# A nanobody interface on a bacterial LysR family regulator

The target is a bacterial LysR family transcriptional regulator, possibly represented here by just one domain.

Target sequence: MELRHLKYFVTVAEELSFSRAAVRLDISQPTLSRQIKNLEDELNVVLFLRQSDGLILTEGGKFFLEQSKRYFTSQSCRRANPQGSLH

Starting nanobody (VHH): QVQLVESGGGSVQAGGSLRLSCAASGQTSNIFRMGWFRQAPGKEREGVAALHIILATPYYADSVKGRFTVSLDNAKNTVYLQMNSLKPEDTALYYCAAKGWVPRPNGTYGPEYYWGQGTQVTVSA

Structure prediction before any mutation:
Amino acid sequence: MELRHLKYFVTVAEELSFSRAAVRLDISQPTLSRQIKNLEDELNVVLFLRQSDGLILTEGGKFFLEQSKRYFTSQSCRRANPQGSLH
Amino acid sequence: QVQLVESGGGSVQAGGSLRLSCAASGQTSNIFRMGWFRQAPGKEREGVAALHIILATPYYADSVKGRFTVSLDNAKNTVYLQMNSLKPEDTALYYCAAKGWVPRPNGTYGPEYYWGQGTQVTVSA
């Protein structure tokens, strides 16, 4: 599992939208969807469901988001951001 | 359930600075986005700045880019909006907002939205 797939997953979860996440990641929506599918196949778990009221997380999706959160919050990325940071 | 409390509003001359704070309390571990909206009299509420919590990625409205900075103190569950080079057009009621994942009865998780009461910012010429 590559770190970029983790970033893609978290970005979709934070945007609640594949299309907005794709724009933010500067990749096509079909590419993002394929990468998420590949991640789901690797983990052998479905992470997202589409319902009439929007995008939701499965139980496995929430668990994986918590693991991803621990990874990213242990990194130094929290003091600065790439677009509007004071650093 | 999450509660959001804003502070730091007030009156300032054009060109001045203010710093808004928004403290989150309650079940804050599920929050994935915090940010700021504003509403001037007679206008629709508009997004000003937001921070995606996990990746720490900010977003800014074009009208505030380069002047406003959003940041997070994760230990205090507090998001800040530093407002520099203020203009009379920035006069508005500023609201803190947050989104979080909450459990549903079938074991899935859906988004939930939270709003503060707002804090007034007034910029005089």

The site comprises helical residues (including Val10, Glu14, Glu15, Arg24, Lys62, Lys69 and Phe72), the strand residues Ile56 and Leu57, and loop residues such as Leu16 and Asp53. Numbering is sequential along each chain and follows no antibody scheme. All structures and binding effects described here are computed predictions, not experimental measurements.

Mutated residues always belong to the nanobody. Each design is made from, and compared with, the best one so far, called the working design.

## CDR3 along the target strand

Thr57 to Gln with Tyr109 to Glu is computed to be strongly unfavorable. In the starting design, Thr57 in CDR2 only grazes target Arg24, while Tyr109 in CDR3 forms a backbone hydrogen bond with target Leu57 and packs against target Glu59 and Lys62. The variant has no reliable pose. Replacing a broad ring with an acid near Glu59 is a plausible cause, although the two mutations cannot be separated.

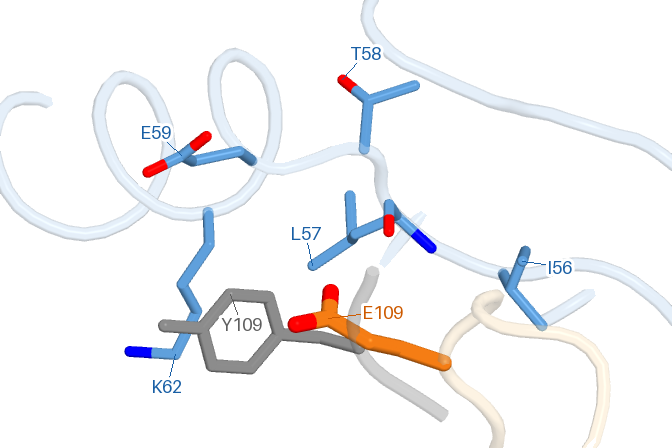
Tyr109 to Glu, overlaid on the earlier pose near target Leu57, Glu59 and Lys62, with the old side chain gray, the new one orange and target residues blue. Dashes in these pictures mark polar contacts in a single prediction; the description keeps to bonds found in a majority of the models.

Arg104 to Asn with Tyr109 to Trp is also computed to be strongly unfavorable. Arg104 in CDR3 starts with a salt bridge to target Asp53 and a hydrogen bond to target Gln51. Asparagine is shorter and uncharged, while tryptophan keeps position 109 aromatic. With no dependable placement for the variant, the contacts leave the cause open.

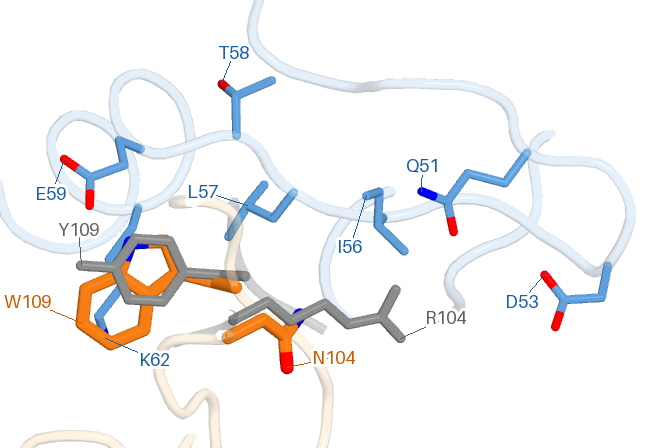
Arg104 to Asn and Tyr109 to Trp, with target Gln51, Asp53, Leu57 and Lys62.

Combining Asn30 to Tyr with Trp101 to Leu is computed to be highly unfavorable. Asn30 in CDR1 hydrogen-bonds to target Lys62, and Trp101 in CDR3 lies against target Ala13, Leu16, Ile56, Leu57 and Lys62. The model cannot place the variant with confidence. Leucine probably covers too little of this largely nonpolar patch, though the bulky Tyr30 may also contribute.

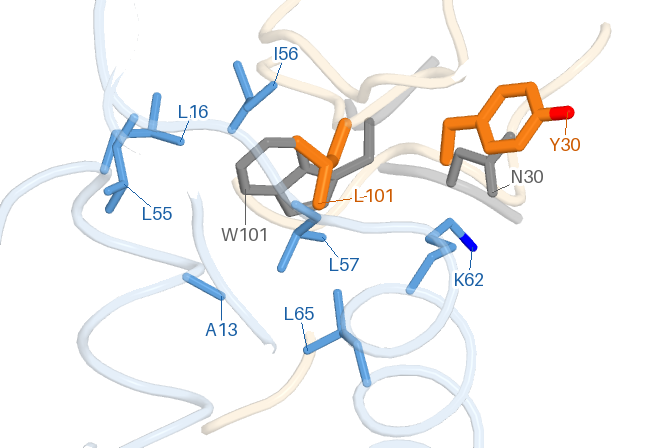
Asn30 to Tyr and Trp101 to Leu, overlaid on the earlier pose near target Ala13, Leu16, Leu57 and Lys62.

For Ile53 to Trp with Tyr109 to Asn, the computed effect is strongly unfavorable. Ile53 in CDR2 hydrogen-bonds through its backbone to target Glu14, and no credible pose emerges after the change. A large indole might disturb that loop, while the small, polar Asn109 would give up the ring's packing on the target.

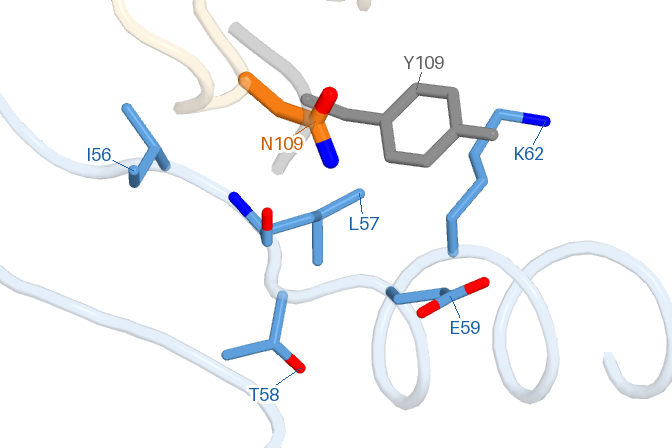
Tyr109 to Asn, overlaid on the earlier pose near target Leu57, Glu59 and Lys62.

## CDR1 and the surface around target Leu16

Ser29 to Met with Phe32 to Leu, both in CDR1, is computed to be very unfavorable. Ser29 makes a backbone hydrogen bond to target Lys69, and Phe32 rests on target Glu14 and Leu16. The variant's position is unresolved. Leucine may be a poor substitute for the flat ring, or methionine may crowd the loop. The starting sequence remains the working design.

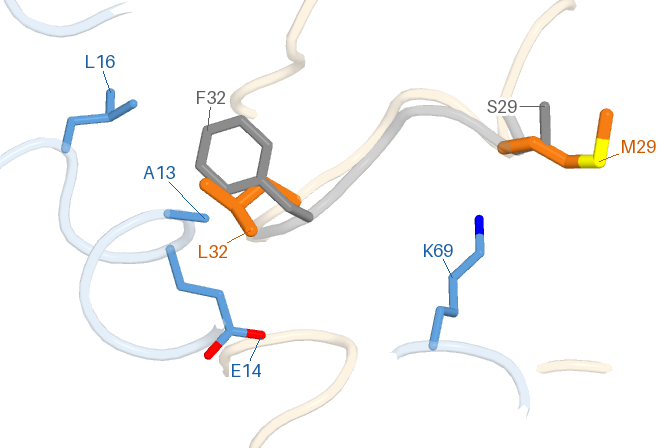
Ser29 to Met and Phe32 to Leu, overlaid on the earlier pose near target Glu14, Leu16 and Lys69.

Asn30 to Asp with Pro111 to Ile is computed to be favorable, and both mutations are carried forward. The hydrogen bond from position 30 to target Lys62 becomes a salt bridge, although the new charge also sits near target Glu66. Ile111 in CDR3 packs on target Leu16, as proline did.

The pose also shifts. Binder Trp101 gains a hydrogen bond to the backbone of target Ala13 and packs on target Glu14 and Leu65. Meanwhile, binder Phe32 leaves Leu16, and binder His52 and Ile54 lose their packing and backbone hydrogen bond, respectively, with Glu14. The benefit could come from charge pairing, the reseated tryptophan or both.

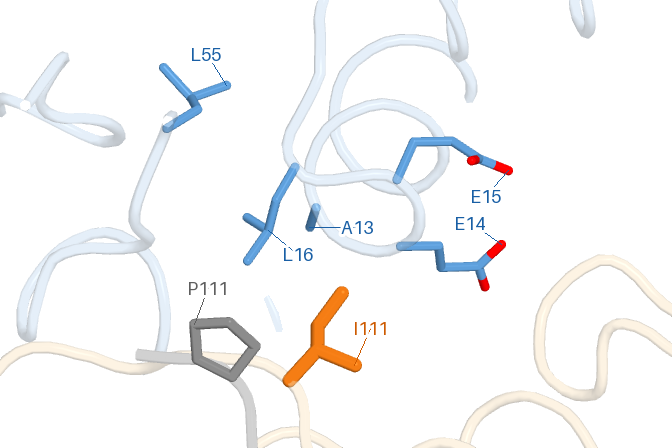
Pro111 to Ile, with target Ala13, Glu14, Glu15 and Leu16.

His52 to Tyr with Tyr109 to Trp is computed to be favorable, and this becomes the working design. His52 in CDR2 packs on and hydrogen-bonds to target Arg24. The longer tyrosine packs on both Arg24 and target Glu14 and hydrogen-bonds to target Glu15. Trp109 preserves the backbone bond to target Leu57 and the packing on Leu57 and Lys62. The new contacts point toward Tyr52 without isolating it, and tryptophan at 109 is evidently tolerated in this setting.

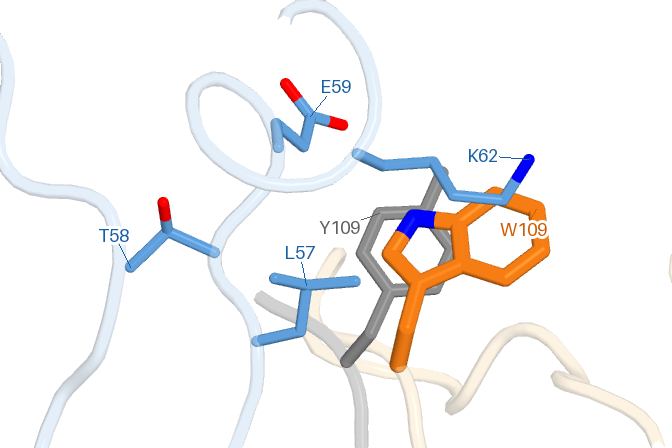
Tyr109 to Trp, with target Leu57, Thr58, Glu59 and Lys62.

Arg104 to Tyr with Gly110 to Leu is computed to be roughly neutral and is not kept. Tyr104 gives up the salt bridge to target Asp53 and finds no stable partner. Leu110 packs on target Ile56, whereas glycine only brushed target Leu16. Either the changes offset each other or neither contact matters much.

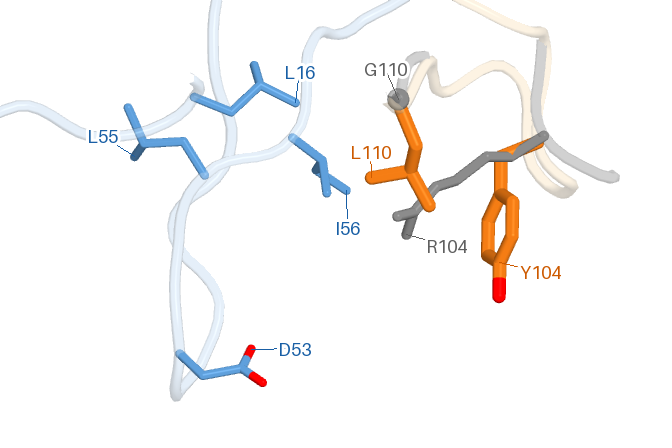
Arg104 to Tyr and Gly110 to Leu, with target Leu16, Asp53 and Ile56.

## CDR2 against the target helices

Leu55 to Asn with Asn106 to His is computed to be strongly unfavorable. Binder Leu55 in CDR2 packs against target Lys7, Val10 and Phe72, while Asn106 in CDR3 scarcely reaches target Gln51. No reliable pose remains. The likelier cause is the polar amide placed against a hydrophobic patch.

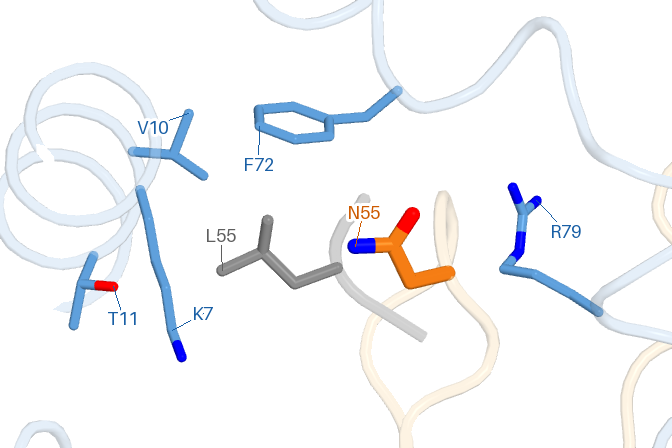
Leu55 to Asn, overlaid on the earlier pose near target Lys7, Val10 and Phe72.

Ile54 to Val with Gly107 to Val is computed to be unfavorable. Val54 retains isoleucine's contacts with target Val10, Lys69 and Phe72. In CDR3, Val107 turns a marginal contact into packing and a backbone hydrogen bond with target Glu59, to which binder Trp109 also gains a hydrogen bond. These additions do not explain the result. Valine may fill the space at 54 less well, or strain the loop at 107.

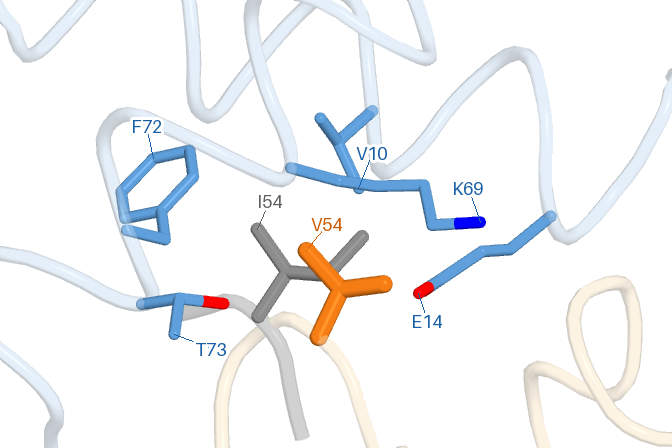
Ile54 to Val, with target Val10, Lys69 and Phe72.

The pairing of Asp30 to Ile and Ile54 to Thr is computed to be highly unfavorable. Asp30, here bridging to target Lys62 and Lys69, loses its charge, and position 54 brings a hydroxyl to target Val10 and Phe72. The variant cannot be placed reliably, and either change could be responsible.

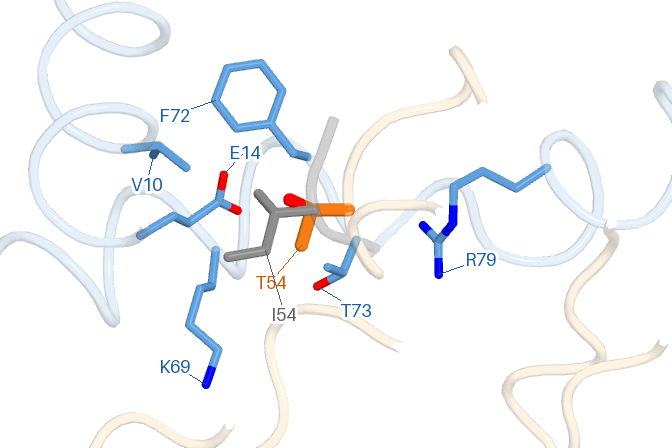
Ile54 to Thr, overlaid on the earlier pose near target Val10, Lys69 and Phe72.

## Target Glu14, Arg24 and Ile56

Phe32 to Tyr with Arg104 to His is computed to be strongly unfavorable. Tyr32 still packs on target Glu14 and adds a hydrogen bond to its backbone. His104 loses the salt bridge to target Asp53 and only skims target Ile56. Because that bridge was lost in an earlier neutral design, the hydroxyl at 32 is a suspect, but the contacts do not account for so large an effect.

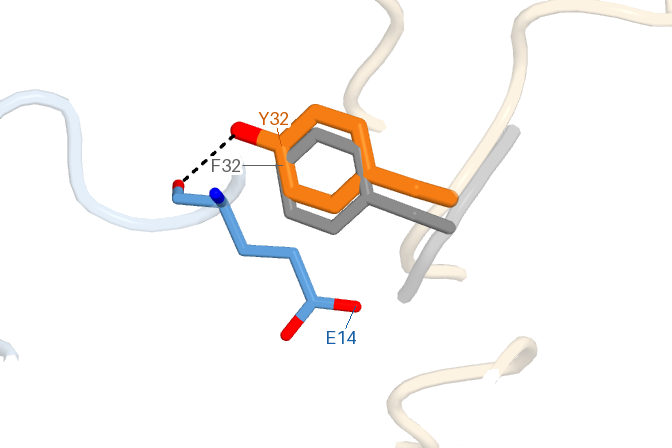
Phe32 to Tyr, with target Glu14.

The computed effect of Ala56 to Gly with Thr108 to Ala is about neutral, and the working design stands. Although the pose shifts, binder position 56 in CDR2 still just touches target Arg79, and Ala108 in CDR3 packs on target Ile56 as threonine did. A small side chain appears sufficient at 108.

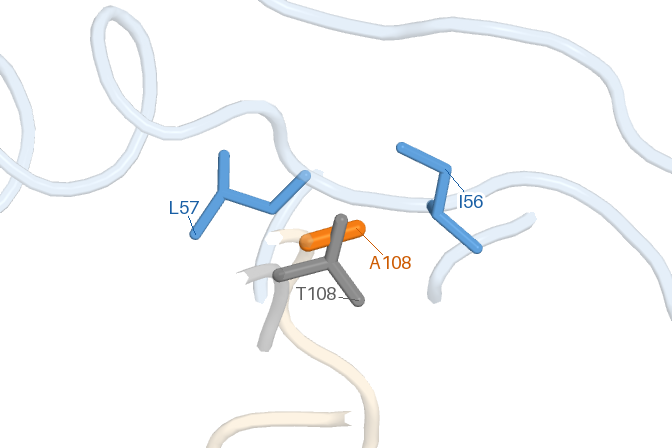
Thr108 to Ala, with target Ile56 and Leu57.

Thr57 to Glu with Pro58 to Thr is computed to be favorable, and both join the working design. Neither original CDR2 residue holds a steady contact in this pose. Binder Glu57 now forms a salt bridge with target Arg24, while binder Thr58 stays without a partner. The charge pair is the natural explanation, although removing proline could also help the loop adjust.

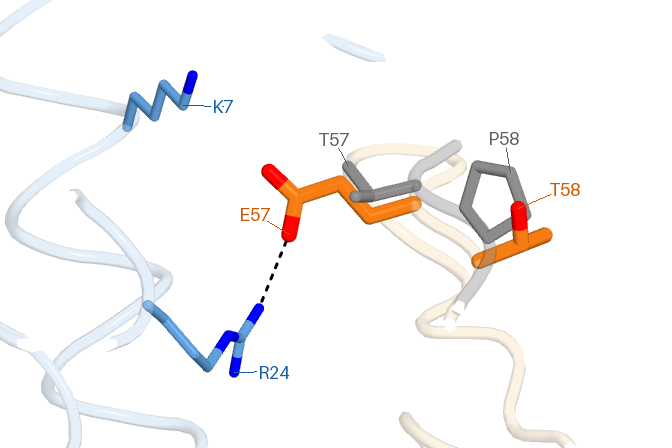
Thr57 to Glu and Pro58 to Thr, with target Lys7 and Arg24.

Phe32 to Glu with Thr108 to Leu is computed to be very unfavorable. Glu32 still packs on target Glu14 but now sets like charges together, and Leu108 extends from target Ile56 to target Thr58. Binder Trp101 loses its bond to target Ala13 and its packing on Glu14, picking up target Leu16 instead. Binder Ile54 gains target Leu65, and binder Lys99 bonds to the Glu14 backbone. Repulsion and the altered tryptophan contacts plausibly outweigh these gains.

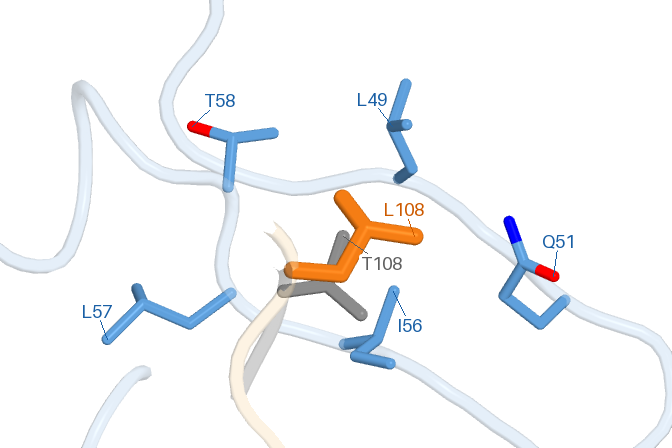
Thr108 to Leu, with target Ile56, Leu57 and Thr58.

Phe32 to Arg with Trp109 to Val is likewise computed to be strongly unfavorable. Arginine could in principle pair with target Glu14, but the model finds no convincing pose. The ring on Glu14 and the ring on target Leu57 and Lys62 are removed together, suggesting that complementary charge cannot make up for the lost packing.

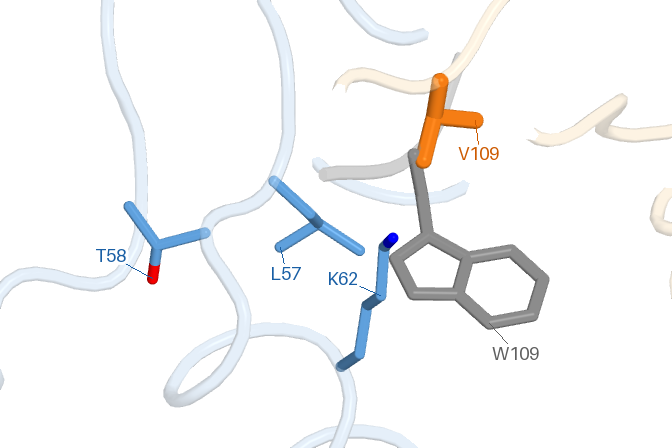
Trp109 to Val, with target Leu57, Thr58 and Lys62.

## The end of CDR3

Asp30 to Ser with Ile111 to Leu is computed to be unfavorable. Ser30 has no lasting target contact, while Leu111 still packs on target Leu16. The salt bridge to target Lys62 therefore seems worth its proximity to target Glu66, though the altered branching at 111 may also matter.

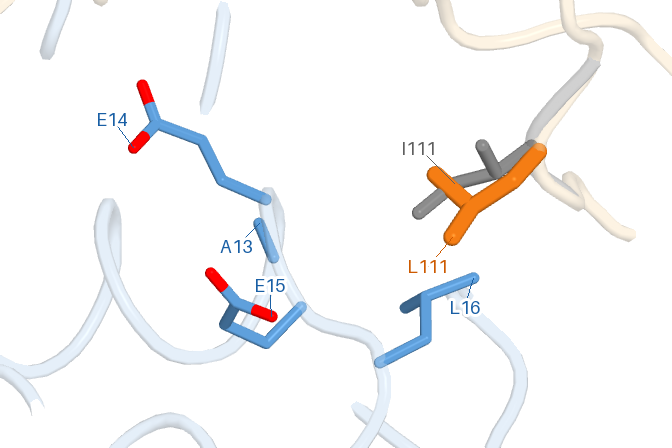
Ile111 to Leu, with target Glu14, Glu15 and Leu16.

Trp109 to Tyr with Glu112 to Lys is computed to be essentially neutral and is not adopted. Tyrosine keeps the backbone bond to target Leu57 and the packing on Leu57 and Lys62, and neither residue at 112 engages the target steadily. The two rings appear interchangeable, which supports Tyr52 as the source of the earlier gain.

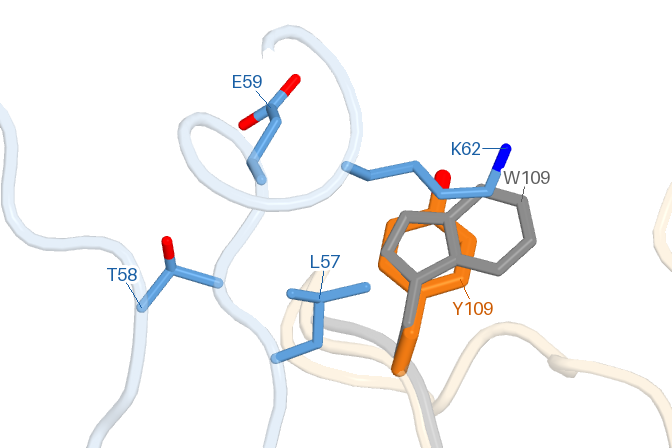
Trp109 to Tyr, with target Leu57, Glu59 and Lys62.

Tyr59 to Lys with Ile111 to Val is computed to be unfavorable. Binder position 59 in CDR2 loses its light contact with target Arg24, Val111 stays on target Leu16, and binder Tyr52 no longer packs on target Glu14. Thinner packing at 111 or a positive charge near Arg24 could explain the decline.

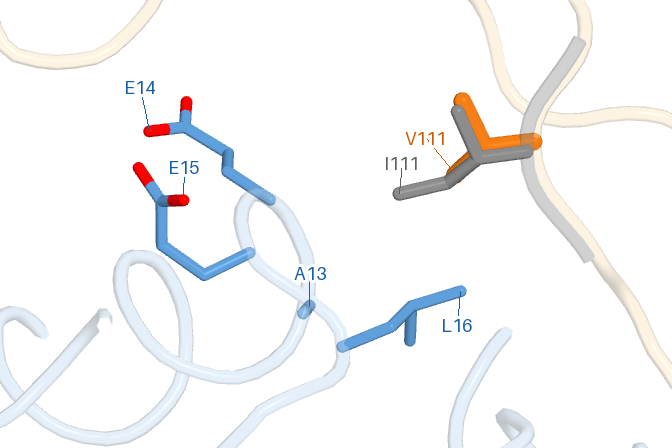
Ile111 to Val, with target Glu14, Glu15 and Leu16.

## The complete interface

The best design overall carries Asn30 to Asp, His52 to Tyr, Thr57 to Glu, Pro58 to Thr, Tyr109 to Trp and Pro111 to Ile. It is computed to be much more favorable than the starting design, with a confidently predicted interface.

Final sequence: QVQLVESGGGSVQAGGSLRLSCAASGQTSDIFRMGWFRQAPGKEREGVAALYIILAETYYADSVKGRFTVSLDNAKNTVYLQMNSLKPEDTALYYCAAKGWVPRPNGTWGIEYYWGQGTQVTVSA

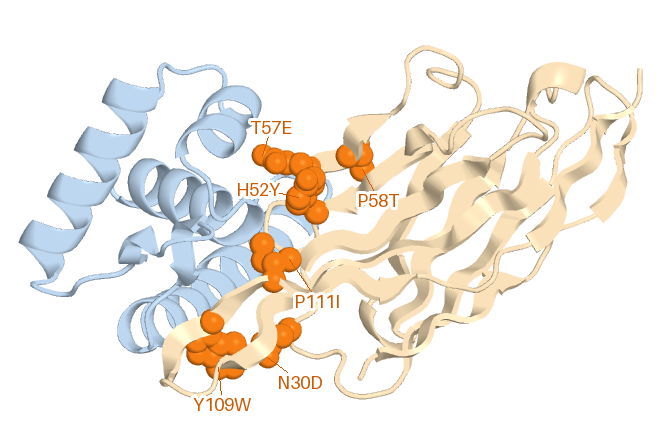
The final complex, with the target pale blue, the nanobody pale orange and side chains that differ from the start as orange spheres.

Because every design changes two residues, preferences at single positions are inferences. The predictions favor a hydrophobic and aromatic core in the nanobody: Ile54 and Leu55 on target Val10 and Phe72, Trp101 on target Ala13, Glu14 and Leu65, and Ile111 on target Leu16. They also favor binder Phe32 on target Glu14, and tryptophan or tyrosine at 109, where the backbone pairs with target Leu57.

Around this core, the predictions favor acids at binder positions 30 and 57, facing target Lys62 and Arg24, and Tyr52 reaching target Glu14, Glu15 and Arg24. A small residue suffices at 108, and the salt bridge from 104 appears optional.

The changes to avoid, on these predictions, are smaller or polar residues at binder positions 54 and 55, loss of the ring at 101 or 109, removal of the acid at 30, and replacement of Phe32, even with tyrosine. Extra hydrogen bonds alone do not ensure a better predicted interface.